# Tuning an antibody Fv against a PTS EIIA type-2 domain

Our target is a PTS EIIA type-2 domain-containing protein from Schleiferilactobacillus: MNGMIVELRPVATTEYQTVLRSVGHFLAARQLAPTAEAFVQQVQPWPQNTASIMQQGIRVVTYAPPASADPRIVTAPLINELSFQRADRVPLWLVVVLVGQDSTRQPEFIQLVQRLTNPQAAQELHQLPPSLLTAAMRRMMVRDA

Our starting binder is an antibody Fv: VH: QVQLQESGPGLVKPSETLSLTCTVSGFSAGGIVIHWVRQAPGKGLEWLGVILSWGIALYNTPFTSRLTISVDTSKNQFSLKLSSVTAADTAVYYCARLAQYGVNHWGQGTLVTVSS VL: EIVLTQSPDFQSVTPKEKVTITCRASQSVRIMLHWYQQKPDQSPKLLIKHASTLESGIPSRFSGSGSGTDFTLTINSLEAEDAATYYCQQTFDTDFTFGQGTKLEIK

Co-folded model of the target and the binder:
């Protein structure tokens, strides 16, 4: 049974903090955060080495709701272009928010993060428009059948 | 420079399965995302689906029951199979590599005619 | 399904003149709208991505504008080589769609 909730929240911005505030409003509207500001103050980076993920323009963060709730992923692509001023990395284009009480122990989240460390997988996700990201993300959390 | 080349049978009988291959050559060390698009003679373009090189395929909704897109990375080949074809499936079939900003590399196309 | 309707279907044009082609979406596609050029017996070629961003290597006489439901492709000083069919495409919905095409011919 694959019941992981995957949400899509595209954000028309070039700034990471604006993405976090937009996701915070999205979660507050669903009573998963008390306010957008509380979310922004409490979001944490994924604790293991994510340098390869960040080099592909992806940020992975976690958030623990104050009350128990089903785990979910909020996929927040940035739909504005960024300047390519650095030749050694891709500009930020995707924020992945892993929502759960114990996100770093959630098997689906661990699997997703492990897959995102593969530069080819990250590069291929970057080639998908936002409408296809949720389907691809679901497939990345599922082990081979 | 990345090059894409479609190949297939040219003629397929109604009710049978249309099978095409897209061979990738040139630059592309990884991160290959291949779309399939078709164009009926004298008509516009129709998106069929997309495949990621690690095997995930996503299909345009009307085709989900008839269309299979697959990849053989050892041969640098992508394949399309469309079952139960009719004359409406007569088209030039393209494979195309997309960047996040739209389609930017297209194959030459291959005409498939569905006729008795 | 998001339907893209182009206007005009066909236009006969004189070199050096300005040409405007429109694309109207049945619902908002934000800026996820792209323009392609297709010459006879050739594959489509990307011109404009995300409504207004010129693809690398495309002449500056091409430009795009719009957002939401109404989009425009402009050729500011038409060249003979611009005789082609032009398509808009949306990638906002999971089922990508193209407009029906606009054919430009040179007088």

Let's look at the site. It centres on the target's helical stretch from Gln120 to Met140, interrupted by a short loop at Leu128 and Pro129. The heavy chain (HC) meets Glu124, Gln127, Leu128 and Arg139, while the light chain (LC) covers Pro129 through Leu132. Binder residues carry an HC or LC label, and numbering runs sequentially along each chain.

Every structure and outcome here is a computational prediction, and nothing comes from an assay. We compare each mutant with the parent sequence, meaning the best design up to that point.

## 1. HC Q100G

Next to the parent sequence, HC Q100G is predicted to bind about equally well. In CDR-H3, HC Gln100 only grazes target His126 and Gln127, and glycine just brushes Gln127 and Pro129. HC Arg97 gains a hydrogen bond to target Gln127, and HC Tyr101 settles against Trp93 and His126, but with no net benefit. We keep glutamine.

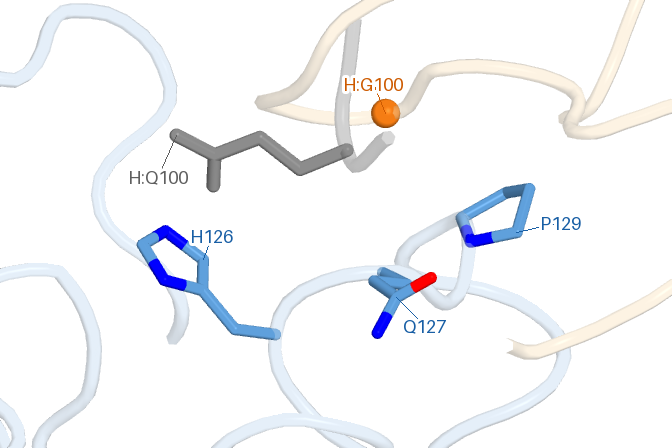
HC Q100G, with the old side chain in gray, the new residue in orange, and target His126, Gln127 and Pro129 in blue. Dashes in these pictures mark polar contacts in a single prediction; some don't hold up in repeat predictions, and the text doesn't count them.

## 2. HC G31Y

In silico, HC G31Y should leave affinity about where it is. This CDR-H1 position keeps its backbone hydrogen bond to target Gln127, and the new ring lies against Gln120 and Gln123. CDR-H3 picks up some packing too. So a larger contact surface doesn't necessarily help, and glycine stays.

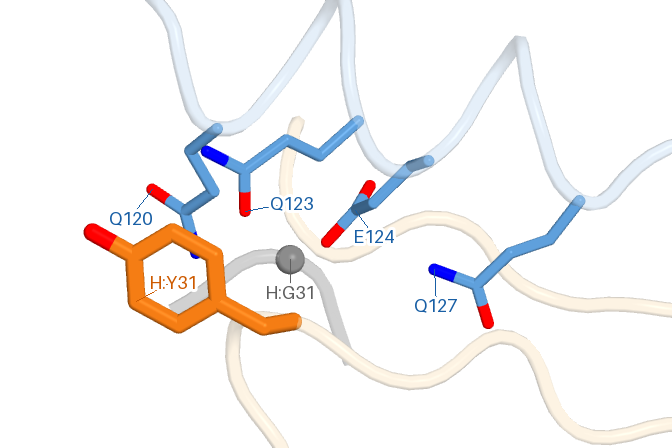
HC G31Y beside target Gln120, Gln123, Glu124 and Gln127.

## 3. LC R30D

LC R30D behaves as an improved binder in the predictions. In CDR-L1, LC Arg30 hardly reaches target Pro10, and aspartate has no lasting contact at all. HC Tyr101 gains packing against target Trp93 and His126, but we saw that in the first mutant without any gain. The charge reversal may matter, though the contacts don't explain the result. We carry this mutation forward.

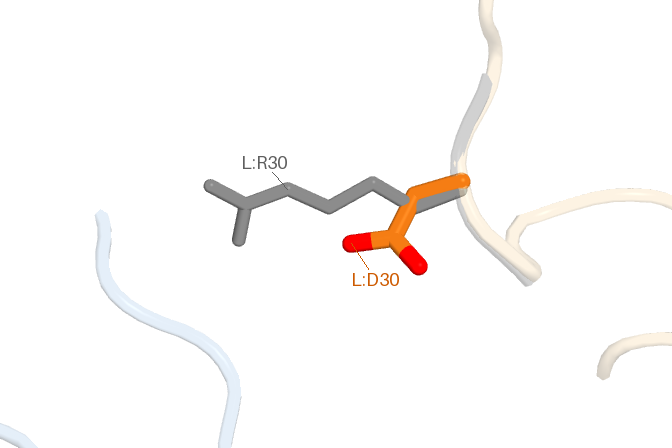
LC R30D, with the old binder overlaid on the new pose and no target residue near enough to draw.

## 4. HC W54S

As for HC W54S, it is predicted to bind more tightly. In CDR-H2, HC Trp54 rests against target Ala121 and Met140 and hydrogen-bonds to Glu124. Serine gives up that packing but engages Glu124 through both its backbone and its hydroxyl. Elsewhere, LC His50 meets target Ile79, while a bond to Gln120 and some packing on Ser131 disappear. Plausibly, a small hydrogen-bond donor suits the carboxylate better than a bulky indole does. Serine joins the parent sequence.

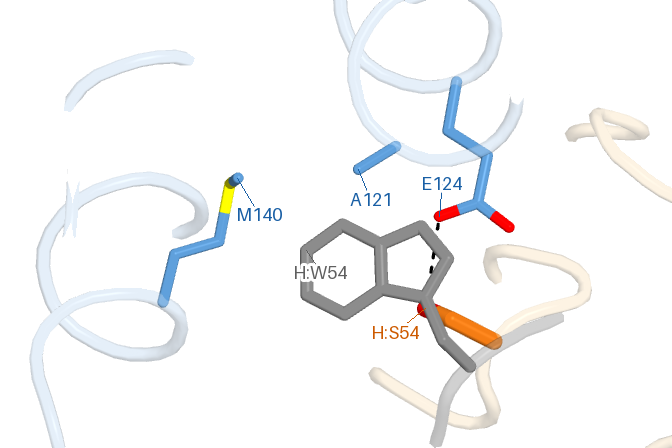
HC W54S with target Ala121, Glu124 and Met140.

## 5. LC T94K

Our next mutant, LC T94K, is classed as neutral for predicted affinity. In CDR-L3, LC Thr94 touches target Leu132, whereas lysine lies against Ser131. LC Met32 gains contact with target Ile79, but LC Asp93 loses its backbone bond to Ser131 and some HC packing goes too. These exchanges seem to cancel, so we keep threonine.

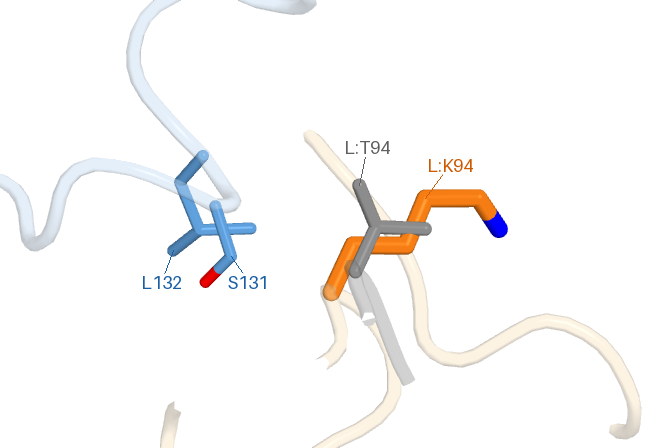
LC T94K next to target Ser131 and Leu132.

## 6. HC H35W

With HC H35W, the binder likely ranks alongside the parent sequence. Histidine and tryptophan both sit against target Pro129 from this CDR-H1 position, and in the mutant LC Thr91 also reaches that proline. The larger ring apparently fits without offering an advantage. Histidine stays.

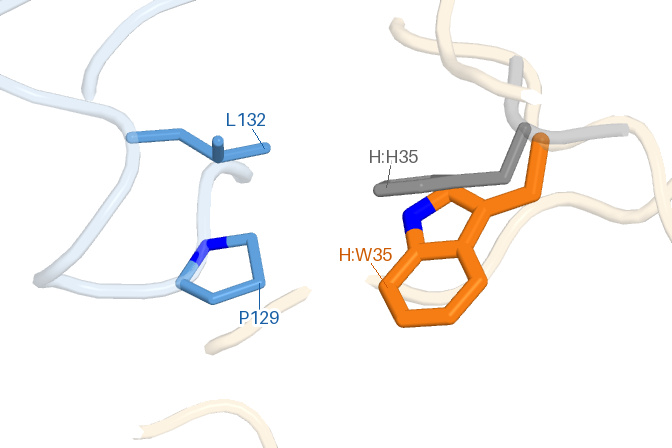
HC H35W near target Pro129 and Leu132.

## 7. LC H50L

Compared with the parent sequence, LC H50L is expected to bind about as well. In CDR-L2, LC His50 leans on target Ile79, which leucine only skims. LC Thr94 gains contact with target Ser131, while HC His35 leaves Pro129 and HC Tyr101 leaves Glu81 and Trp93. This suggests that these contacts can shift at little cost. We keep histidine.

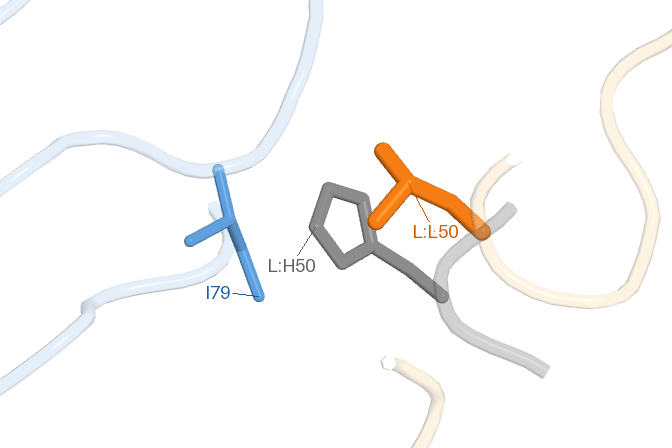
LC H50L beside target Ile79.

## 8. HC V33P

In silico, HC V33P should lower affinity. In CDR-H1, HC Val33 nestles against target Glu124 and Gln127, and its backbone hydrogen-bonds to Gln127. Proline keeps the packing and adds Leu128, but that bond is gone. So are the bonds from HC Gly31 to target Gln127 and from HC Ser54 to Glu124. Remember that proline has no amide hydrogen and restricts the backbone, which probably disturbs this network. Valine stays.

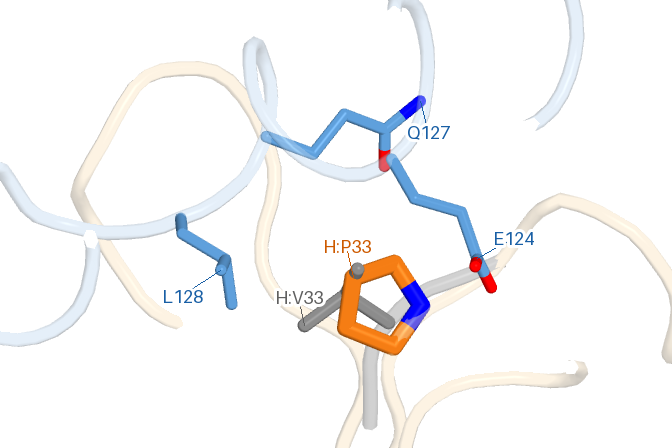
HC V33P with target Glu124, Gln127 and Leu128.

## 9. LC F96L

LC F96L is modelled as roughly equivalent to the parent sequence. In CDR-L3, LC Phe96 spans target Pro129 and Leu132, while leucine holds only Leu132. LC Thr91 takes up Pro129 and forms a backbone-to-backbone bond with target Ser131, and LC Thr94 shifts from Leu132 to Ser131. The neighbours appear to compensate for the smaller side chain. We retain phenylalanine.

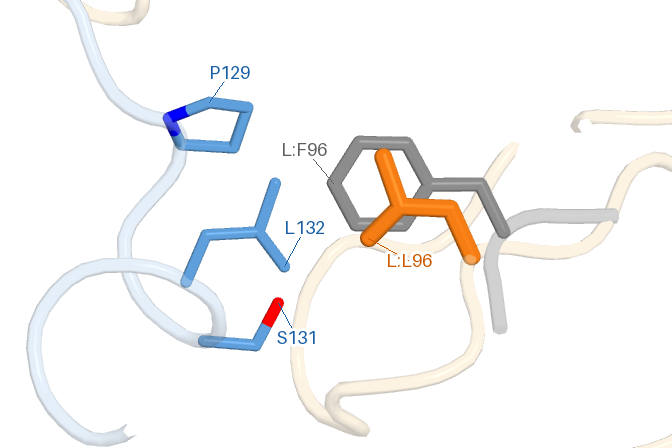
LC F96L among target Pro129, Ser131 and Leu132.

## 10. HC V33Y

Turning to HC V33Y, the prediction is much looser binding. Valine fits against target Glu124 and Gln127, but the tyrosine mutant cannot be placed reliably on the target, so we have no new contacts to read. A reasonable guess is that the ring is too large for this central spot. The parent sequence stands.

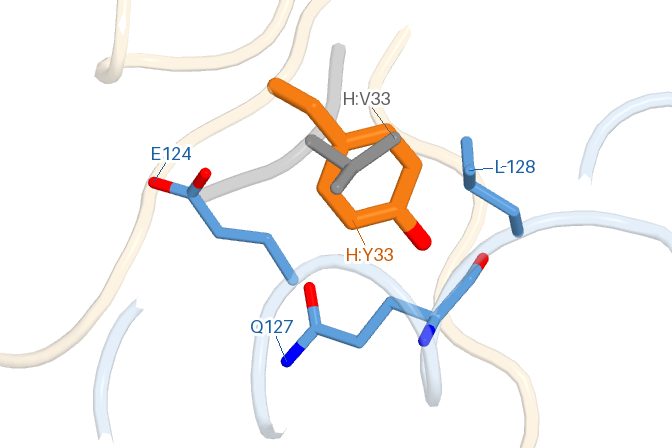
HC V33Y with target Glu124, Gln127 and Leu128.

## 11. HC L52N

HC L52N is computed to be strongly affinity-reducing. In CDR-H2, HC Leu52 presses against target Glu124 and Leu128. With asparagine, no trustworthy binding arrangement emerges. We can only infer that a polar amide is a poor substitute for the hydrophobic surface facing Leu128. We keep leucine.

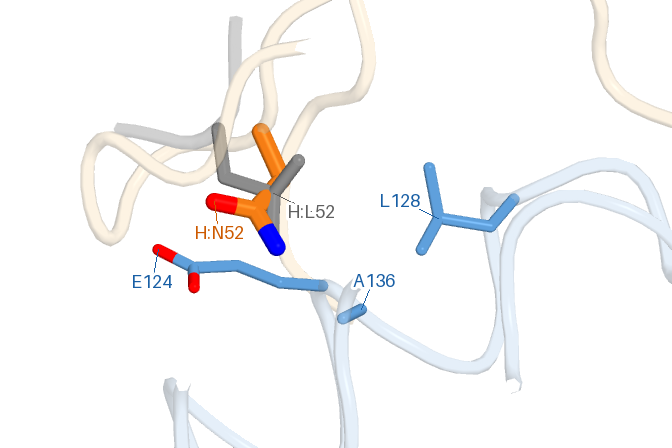
HC L52N overlaid on the earlier design's pose, with target Glu124, Leu128 and Ala136.

## 12. HC A99L

With HC A99L, the binder is predicted to rank above the parent sequence. In CDR-H3, HC Ala99 scarcely reaches target Gln127, whereas leucine packs against it. Next door, HC Gln100 gains a backbone-to-backbone bond with that same residue, and HC Ile56 meets target Met140. The longer side chain probably fills a gap and helps seat the loop. We carry leucine forward.

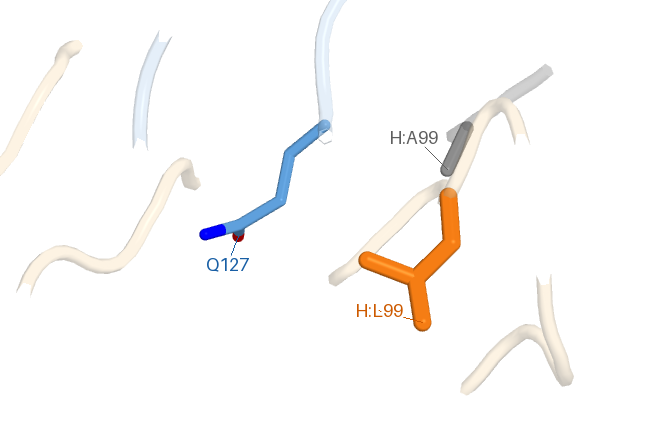
HC A99L beside target Gln127.

## 13. HC I56D

In silico, HC I56D should reduce affinity. In CDR-H2, HC Ile56 lies across target Arg139 and Met140. Aspartate trades that packing for a salt bridge to Arg139, which HC Leu58 now touches too. Meanwhile, HC Gly31 loses its backbone bond to target Gln123, and HC Ser54 its side-chain bond to Glu124. Charged groups are costly to pull out of water, and the salt bridge presumably cannot repay both that cost and the lost contacts. Isoleucine stays.

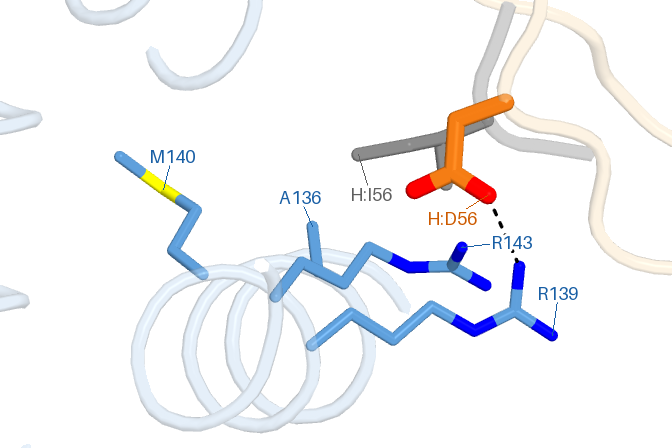
HC I56D with target Ala136, Arg139, Met140 and Arg143.

## 14. HC L99V

HC L99V behaves as a weaker binder in the predictions. Both leucine and valine contact target Gln127 from CDR-H3, so the contacts alone don't explain the drop. Since alanine also ranks below leucine, the reach of the side chain may be what matters. We keep leucine.

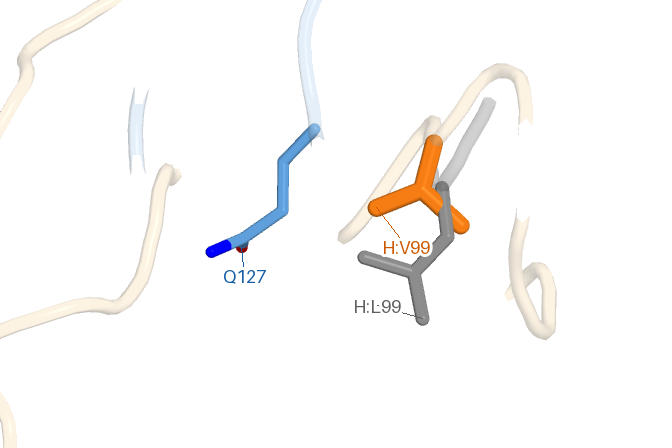
HC L99V beside target Gln127.

## What this target wants

The best design combines LC R30D with HC W54S/A99L. Its predicted binding ranks far above that of the start, and its interface is modelled with confidence.

Here is its sequence: VH: QVQLQESGPGLVKPSETLSLTCTVSGFSAGGIVIHWVRQAPGKGLEWLGVILSSGIALYNTPFTSRLTISVDTSKNQFSLKLSSVTAADTAVYYCARLLQYGVNHWGQGTLVTVSS VL: EIVLTQSPDFQSVTPKEKVTITCRASQSVDIMLHWYQQKPDQSPKLLIKHASTLESGIPSRFSGSGSGTDFTLTINSLEAEDAATYYCQQTFDTDFTFGQGTKLEIK

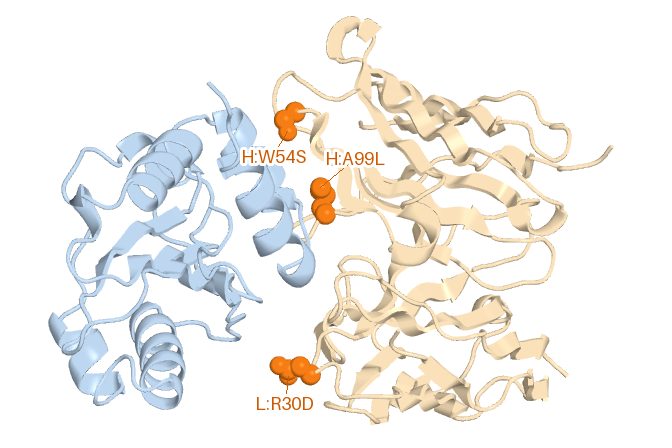
The whole final complex, with the target in pale blue, the binder in pale orange, and the side chains changed by LC R30D and HC W54S/A99L as orange spheres.

So what do the predictions favor? First, hydrogen bonds around target Glu124 and Gln127. Small hydroxyl side chains at HC Ser53 and HC Ser54 engage the glutamate, while the backbones of HC Gly31, HC Val33 and HC Gln100 hold the glutamine.

Second, they favor aliphatic side chains of fitting size around those bonds: compact HC Val33, HC Leu52 against target Leu128, HC Ile56 across Arg139 and Met140, and HC Leu99 reaching Gln127.

The LC side, covering target Ile79 and Pro129 through Leu132, looks more forgiving, since the substitutions tried at LC 50, 94 and 96 change little. At LC 30, aspartate is preferred to arginine, for reasons the contacts leave open.

Finally, the predictions give no reward for extra aromatic bulk at HC 31 or 35. They argue against proline or tyrosine at HC 33, asparagine at HC 52, tryptophan at HC 54, alanine or valine at HC 99, and trading the packing at HC 56 for a salt bridge.